Engineer: What are we starting from? I have an antibody Fv and its target, a radical SAM protein, or possibly one domain of it.

Target: MHPALLRQAAELSFNSGGCIKFDLKAWSEELHIALCGVSNKRTLENFTMLADYVKRRLTPPFLVASTLLIPGYIDKEEVSRIAAFISSLSPDIPYALLAFHPRFIMNDLPPTSKRHAQECLAEAKAQGLTNVRLGNINLLGDYY

Starting design: VH: QVQLQESGPGLVKPSETLSLTCTVSGFSHPMFLNHWVRQAPGKGLEWLGVIYGIGTTYYNTPFTSRLTISVDTSKNQFSLKLSSVTAADTAVYYCARSPSSAIDHWGQGTLVTVSS VL: EIVLTQSPDFQSVTPKEKVTITCRASQSVFFFLHWYQQKPDQSPKLLIKHIIELQSGIPSRFSGSGSGTDFTLTINSLEAEDAATYYCQQDYHLPWTFGQGTKLEIK

Backbone model:
Amino acid sequence: MHPALLRQAAELSFNSGGCIKFDLKAWSEELHIALCGVSNKRTLENFTMLADYVKRRLTPPFLVASTLLIPGYIDKEEVSRIAAFISSLSPDIPYALLAFHPRFIMNDLPPTSKRHAQECLAEAKAQGLTNVRLGNINLLGDYY
Amino acid sequence: QVQLQESGPGLVKPSETLSLTCTVSGFSHPMFLNHWVRQAPGKGLEWLGVIYGIGTTYYNTPFTSRLTISVDTSKNQFSLKLSSVTAADTAVYYCARSPSSAIDHWGQGTLVTVSS
Amino acid sequence: EIVLTQSPDFQSVTPKEKVTITCRASQSVFFFLHWYQQKPDQSPKLLIKHIIELQSGIPSRFSGSGSGTDFTLTINSLEAEDAATYYCQQDYHLPWTFGQGTKLEIK
């Protein structure tokens, strides 16, 4: 999105009390292309630009991030790098780590294990984020 | 600490291309914006353009046909090329950097004189 | 293009006095208005980000205020070292622009 258009859209959401939710799928550009078919660079730039608004409205949150914990692809190292990036912009940005469950695509993968989710949660908190949570926790089990 | 240093020829002949490089050292935010700003002698600051981390560029309107900004991530460098220069392009050229907003780091500046 | 017009262009001031510099935008820049200080033969230095955010290492005598189109930089008790040119700058709408500058000199 053109920077001028993004700032205008952000202002409208900011003034209305809205929340912008970003899915940060992977830190590694190569991994992001492998999972999504496109580079993550535009997404990371847009997220960075929106982070300017966070200090001006902490409640309700203006910007939140999420990452799907795909077994074998998104491990604690990827989460650590994404969390460090978010924290470098603002430690107050909420970050959700979402449990994966295979349905139509990647149906050969197990669901996210409890251990995998707990390791990623610990890594994200270690990067200084103040609001990290697990999502889709009903999907977690002892798969690996 | 982040530091920026301009380098390049201080004298350029009219109609030629002005070419400068900015070397970035120290800790760097991965999604920073890289700017070129100039200041003619005795005049104010003029924003020339910006390059984003992925290589997207935006140029100030008068320069869209003459200006190229590029980045070399392997060398932590970004560069400016301004073609078809005239005496009006004589200025101190600053490289600069911002996270997403507000230019928080500036090079020391380098004077480029356009003269026969 | 958003034009930023500063006032005054030049001011000769006495130490310890309060100084006010204004910046008017031709259209709203929301809160994306910043202030820079440039001393003779030096690079610009960011003083205030997003109207009011005083940068690390900048003395508390500097402050910013305003909204939308009308902005003010205030130096509450001027010191000799504050003799410089001050610029406002917006990065809300491309192309990004600077004000024409305000030069402060000590009497």

Analyst: All complexes here are computer models, and the binding outcomes are predictions drawn from them, not measurements. H: and L: mark the antibody's heavy and light chains, and unprefixed residues belong to the target. Numbering runs sequentially along each chain.

The Fv sits on a mostly helical surface. CDR-H1 and CDR-H2 meet the region around Glu45, CDR-H3 reaches Thr48, Met49 and Asp52, and light-chain aromatics lie against Arg7, Glu11, Tyr53 and Arg56.

Engineer: What does L:F32D do in CDR-L1?

Analyst: It is predicted to be very harmful. L:Phe32 rests against Arg7, Asp52 and Tyr53, whereas the mutant cannot be placed reliably. Aspartate probably costs that packing and puts negative charge beside Asp52.

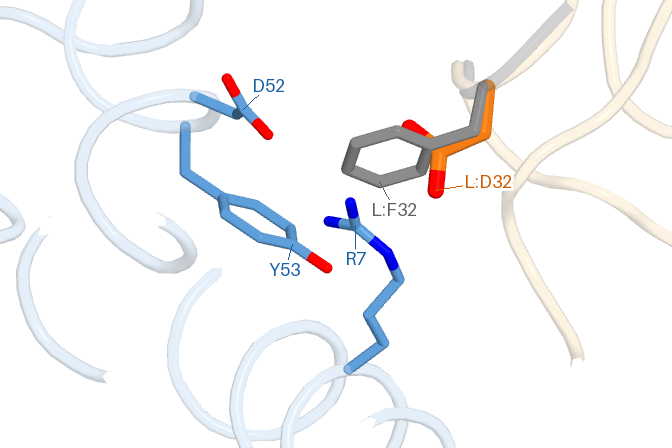
L:F32D is overlaid on the parent's pose, with the old side chain gray, the new one orange, and target Arg7, Asp52 and Tyr53 blue. Only one of the repeated predictions is pictured each time, with dashes for its possible hydrogen bonds; only those that persist from model to model count as bonds in the text.

Engineer: And H:T56E in CDR-H2?

Analyst: This mutant is expected to be a stronger binder and becomes the parent. H:Thr56 only grazes Arg42, while the longer, negatively charged glutamate forms a salt bridge with it, the likely source of the gain.

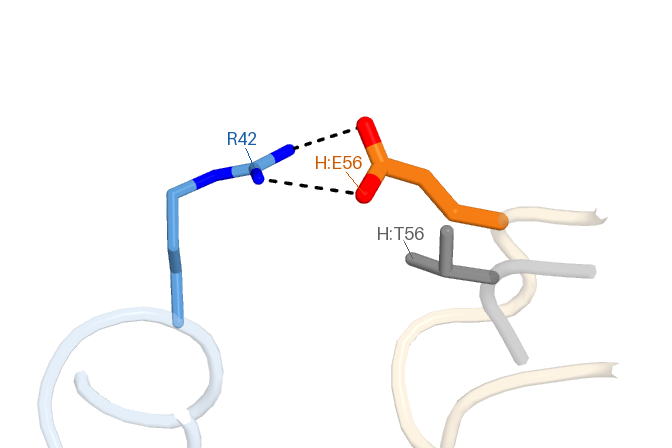
H:T56E is shown beside target Arg42.

Engineer: How about H:S100A, L:F31D and L:Y92R together?

Analyst: A far weaker binder is expected, with no dependable pose. In the parent, H:Ser100 hydrogen-bonds to Asp52, L:Phe31 lies against Asp52, Tyr53 and Arg56, and L:Tyr92 contacts Arg7 and Gln8 while hydrogen-bonding to Glu11. The swaps remove a serine hydroxyl and two rings and may bring like charges together, but the blame cannot be divided.

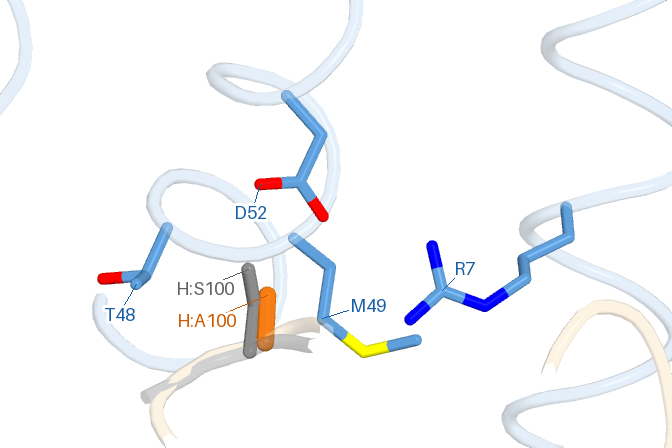
H:S100A is overlaid on the parent's pose among target Arg7, Thr48, Met49 and Asp52.

Engineer: What about H:I54R, H:Y58F and H:S101K?

Analyst: The set is predicted to be very harmful, and no convincing complex emerges. H:Ile54 lies against Lys41, Arg42 and Glu45, where arginine could be repelled by the two basic residues. H:Tyr58, against His2 and Pro3, loses its hydroxyl, and H:Ser101, just brushing Arg7 and Asp52, becomes long and charged. Any of these could contribute.

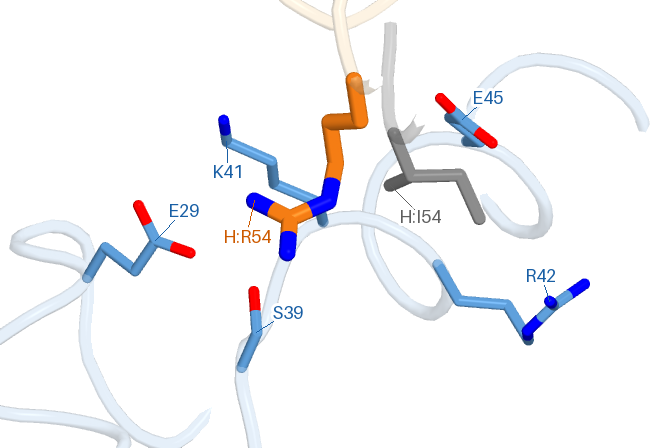
H:I54R is overlaid on the parent's pose near target Lys41, Arg42 and Glu45.

Engineer: How does L:S28P fare in CDR-L1?

Analyst: It is expected to bind far more weakly, and its placement is uncertain. L:Ser28 hardly reaches Glu11, so the contacts don't explain this. Proline restricts the backbone and might distort the loop carrying the neighbouring phenylalanines.

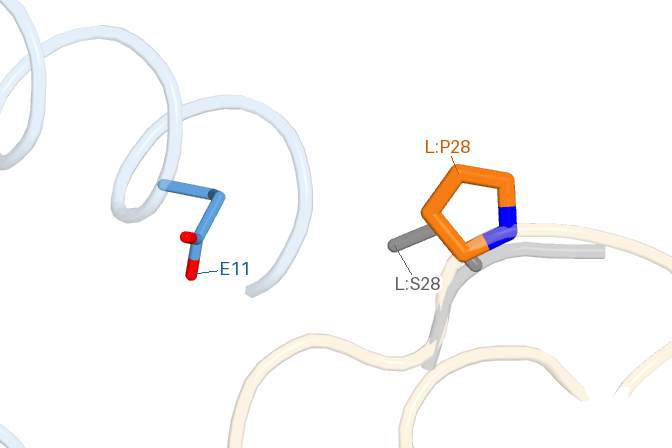
L:S28P is shown with target Glu11.

Engineer: What happens with H:M31I and H:I54T?

Analyst: The pair is predicted to be helpful, and both swaps carry forward. In CDR-H1, H:Ile31 keeps methionine's contacts with Leu44, Glu45, Thr48 and Phe85. H:Thr54 stops packing against Glu45 but keeps the backbone hydrogen bond to it and still meets Lys41 and Arg42. A less flexible hydrophobe may suit the first site, or a polar residue the charged second one. Neither swap is isolated.

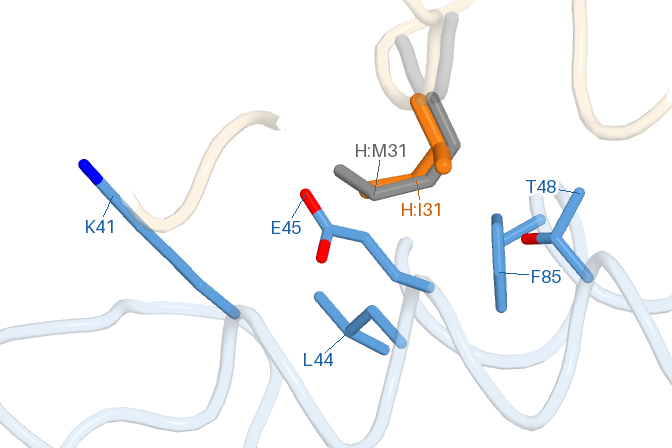
H:M31I is shown among target Leu44, Glu45, Thr48 and Phe85.

Engineer: And H:S100Y with L:F30L?

Analyst: Together they are predicted to be very harmful, leaving no trustworthy pose. H:Ser100 fits against Thr48 and Met49, bonding to Asp52 and, through a backbone hydrogen bond, Arg7. Tyrosine may be too large there. Leucine also replaces the L:Phe30 ring that meets Glu11, Phe14 and Tyr53, so the cause stays open.

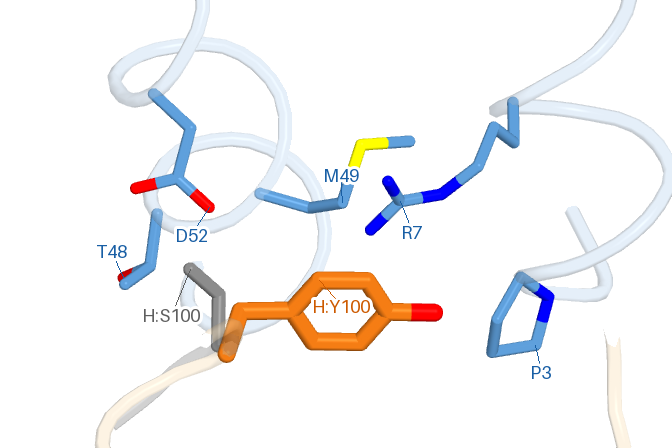
H:S100Y is shown with target Arg7, Thr48, Met49 and Asp52.

Engineer: What does L:F31Y do?

Analyst: A weaker binder is expected. L:Phe31 contacts Asp52, Tyr53 and Arg56, but tyrosine retains only Arg56. L:Phe30 also loses Phe14 and Tyr53, and H:Tyr58 loses Pro3. Accommodating the added hydroxyl seems to shift the wider interface.

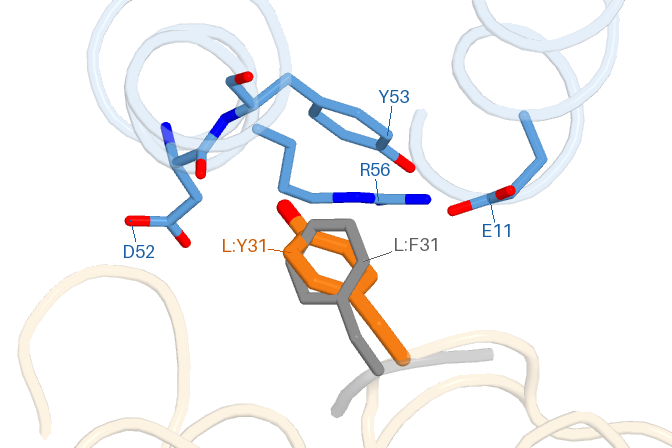
L:F31Y is shown near target Asp52, Tyr53 and Arg56.

Engineer: How about H:S101R in CDR-H3?

Analyst: This swap is predicted to be very harmful by itself. Serine only skims Arg7 and Asp52, yet the arginine mutant has no reliable placement. There may be too little room for it, and Arg7 may repel its charge.

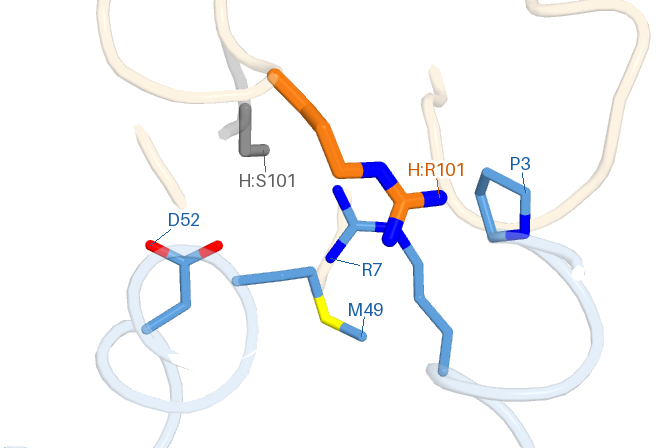
H:S101R is overlaid on the parent's pose near target Arg7, Met49 and Asp52.

Engineer: What comes of H:I31V, L:F30S and L:H93D?

Analyst: The mutant is expected to be a stronger binder and is the new parent. H:Val31 keeps isoleucine's partners with a smaller side chain. L:Ser30 trades packing against Glu11, Phe14 and Tyr53 for a hydrogen bond to Glu11. In CDR-L3, L:His93 hydrogen-bonds to Gln8, whereas aspartate merely grazes Ala4. Elsewhere, L:Tyr92 switches from hydrogen bonding to packing with Glu11, and L:His50 loses its backbone hydrogen bond to Arg56. These mixed changes don't clearly explain the gain, and no single swap earns the credit.

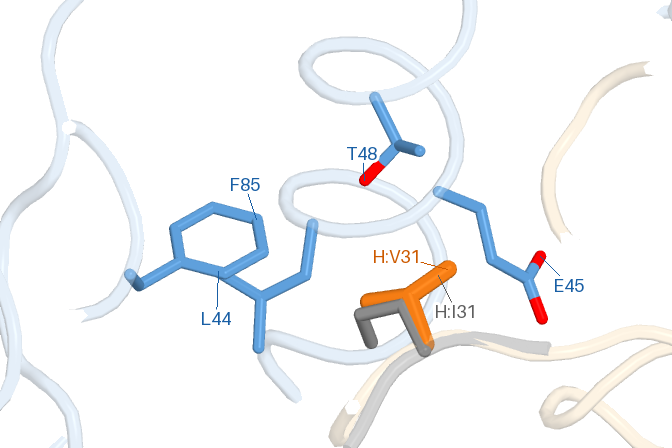
H:I31V is shown among target Leu44, Glu45, Thr48 and Phe85.

Engineer: And H:S101I with L:D91E?

Analyst: That pair is expected to give a far weaker binder. H:Ile101, like serine, makes only glancing contact, while L:Glu91 turns a faint touch on Arg7 into a backbone hydrogen bond. Arg56 gains a backbone hydrogen bond with L:His50 and a salt bridge with L:Glu53, but H:Ser100 loses Met49. The contacts explain the result poorly, though the larger side chains might strain the CDR3 loops.

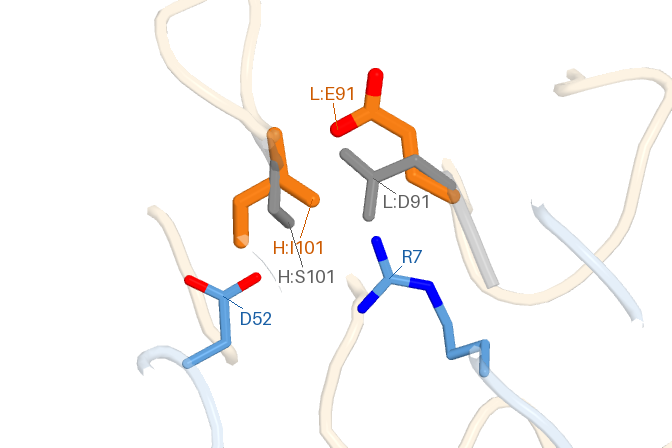
H:S101I and L:D91E are shown with target Arg7 and Asp52.

Engineer: What about L:S30Y?

Analyst: It is predicted to be harmful. Tyrosine lies against Glu11 in place of serine's hydrogen bond, and L:Phe32 loses contact with Asp52. A short side chain probably presents its hydroxyl to that carboxylate better.

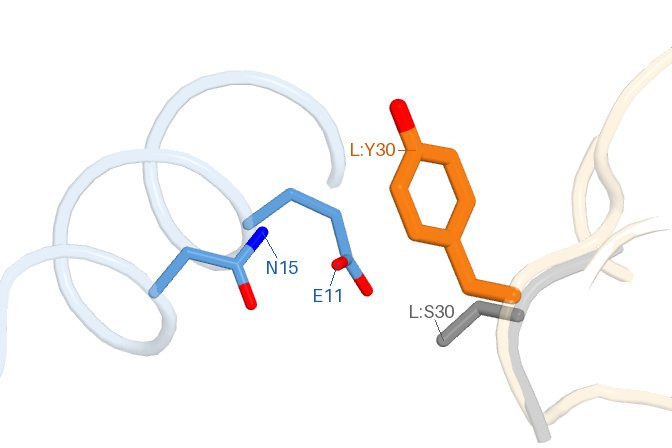
L:S30Y is shown beside target Glu11 and Asn15.

Engineer: How do H:G53Y, H:Y58M and H:S101K fare?

Analyst: Much weaker binding is expected, with no credible pose. H:Gly53 makes a backbone hydrogen bond to Glu45, an approach that a ring might block. Methionine removes the aromatic facing His2 and Pro3, and lysine lengthens H:Ser101, which scarcely meets Asp52. Their effects cannot be separated.

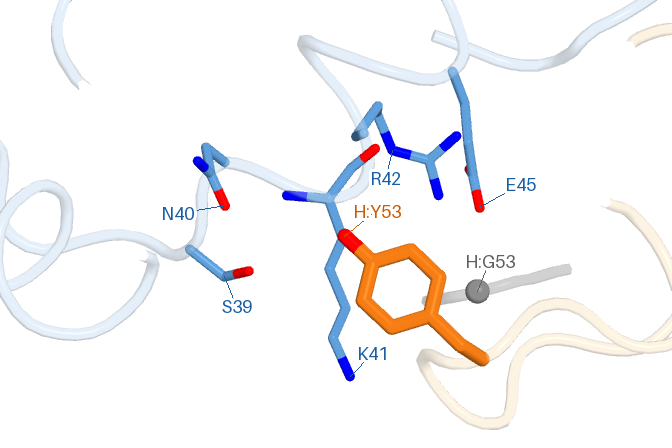
H:G53Y is overlaid on the parent's pose near target Lys41, Arg42 and Glu45.

Engineer: And H:T54S?

Analyst: It is predicted to be harmless, with no clear gain, so the parent keeps threonine. Serine preserves the backbone hydrogen bond to Glu45 and adds another hydrogen bond to it, perhaps offsetting the lost packing against Lys41 and Arg42.

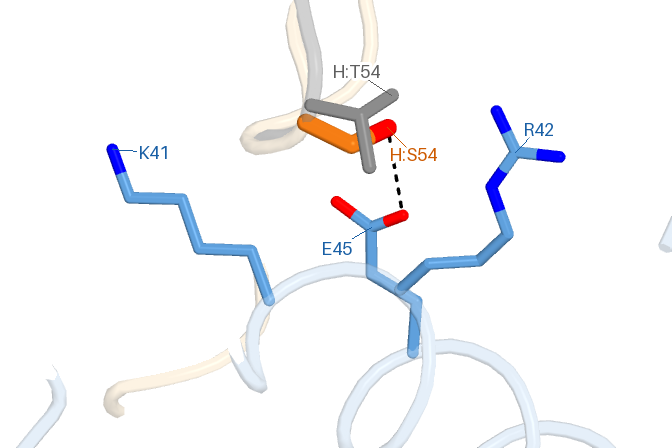
H:T54S is shown with target Lys41, Arg42 and Glu45.

Engineer: Which design comes out best?

Analyst: The one carrying H:M31V, H:I54T, H:T56E, L:F30S and L:H93D relative to the start. It is expected to be a far stronger binder than the starting design, and its interface is modelled with confidence.

Final design: VH: QVQLQESGPGLVKPSETLSLTCTVSGFSHPVFLNHWVRQAPGKGLEWLGVIYGTGETYYNTPFTSRLTISVDTSKNQFSLKLSSVTAADTAVYYCARSPSSAIDHWGQGTLVTVSS VL: EIVLTQSPDFQSVTPKEKVTITCRASQSVSFFLHWYQQKPDQSPKLLIKHIIELQSGIPSRFSGSGSGTDFTLTINSLEAEDAATYYCQQDYDLPWTFGQGTKLEIK

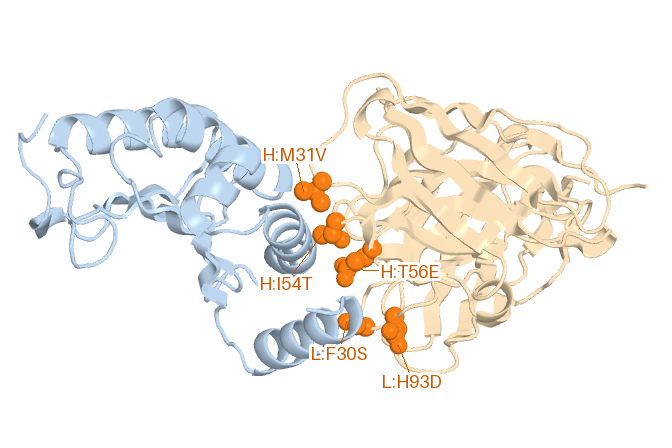
The final complex shows the target in pale blue and the binder in pale orange, with side chains that differ from the start as orange spheres.

Engineer: So what does this target want from a binder?

Analyst: On the heavy chain, the predictions favor an acidic H:Glu56 facing Arg42, and either threonine or serine at H:54 beside Glu45. A compact hydrophobe at H:31 appears to suit the Leu44, Thr48 and Phe85 patch, though that rests on combined swaps. The same caution applies to keeping H:Gly53 at Glu45, H:Tyr58 at His2 and Pro3, and H:Ser100 at Asp52.

On the light chain, they favor phenylalanines at L:31 and L:32 over Asp52 and Tyr53, and a small hydrogen-bond donor at L:30 for Glu11. The best design also retains L:Tyr92 against Arg7.

The predictions argue against aspartate at L:32, tyrosine at L:30 or L:31, proline at L:28, and a bulky residue at H:101. Those last two positions hardly touch the target, so sparse contact does not mean a position is free to change.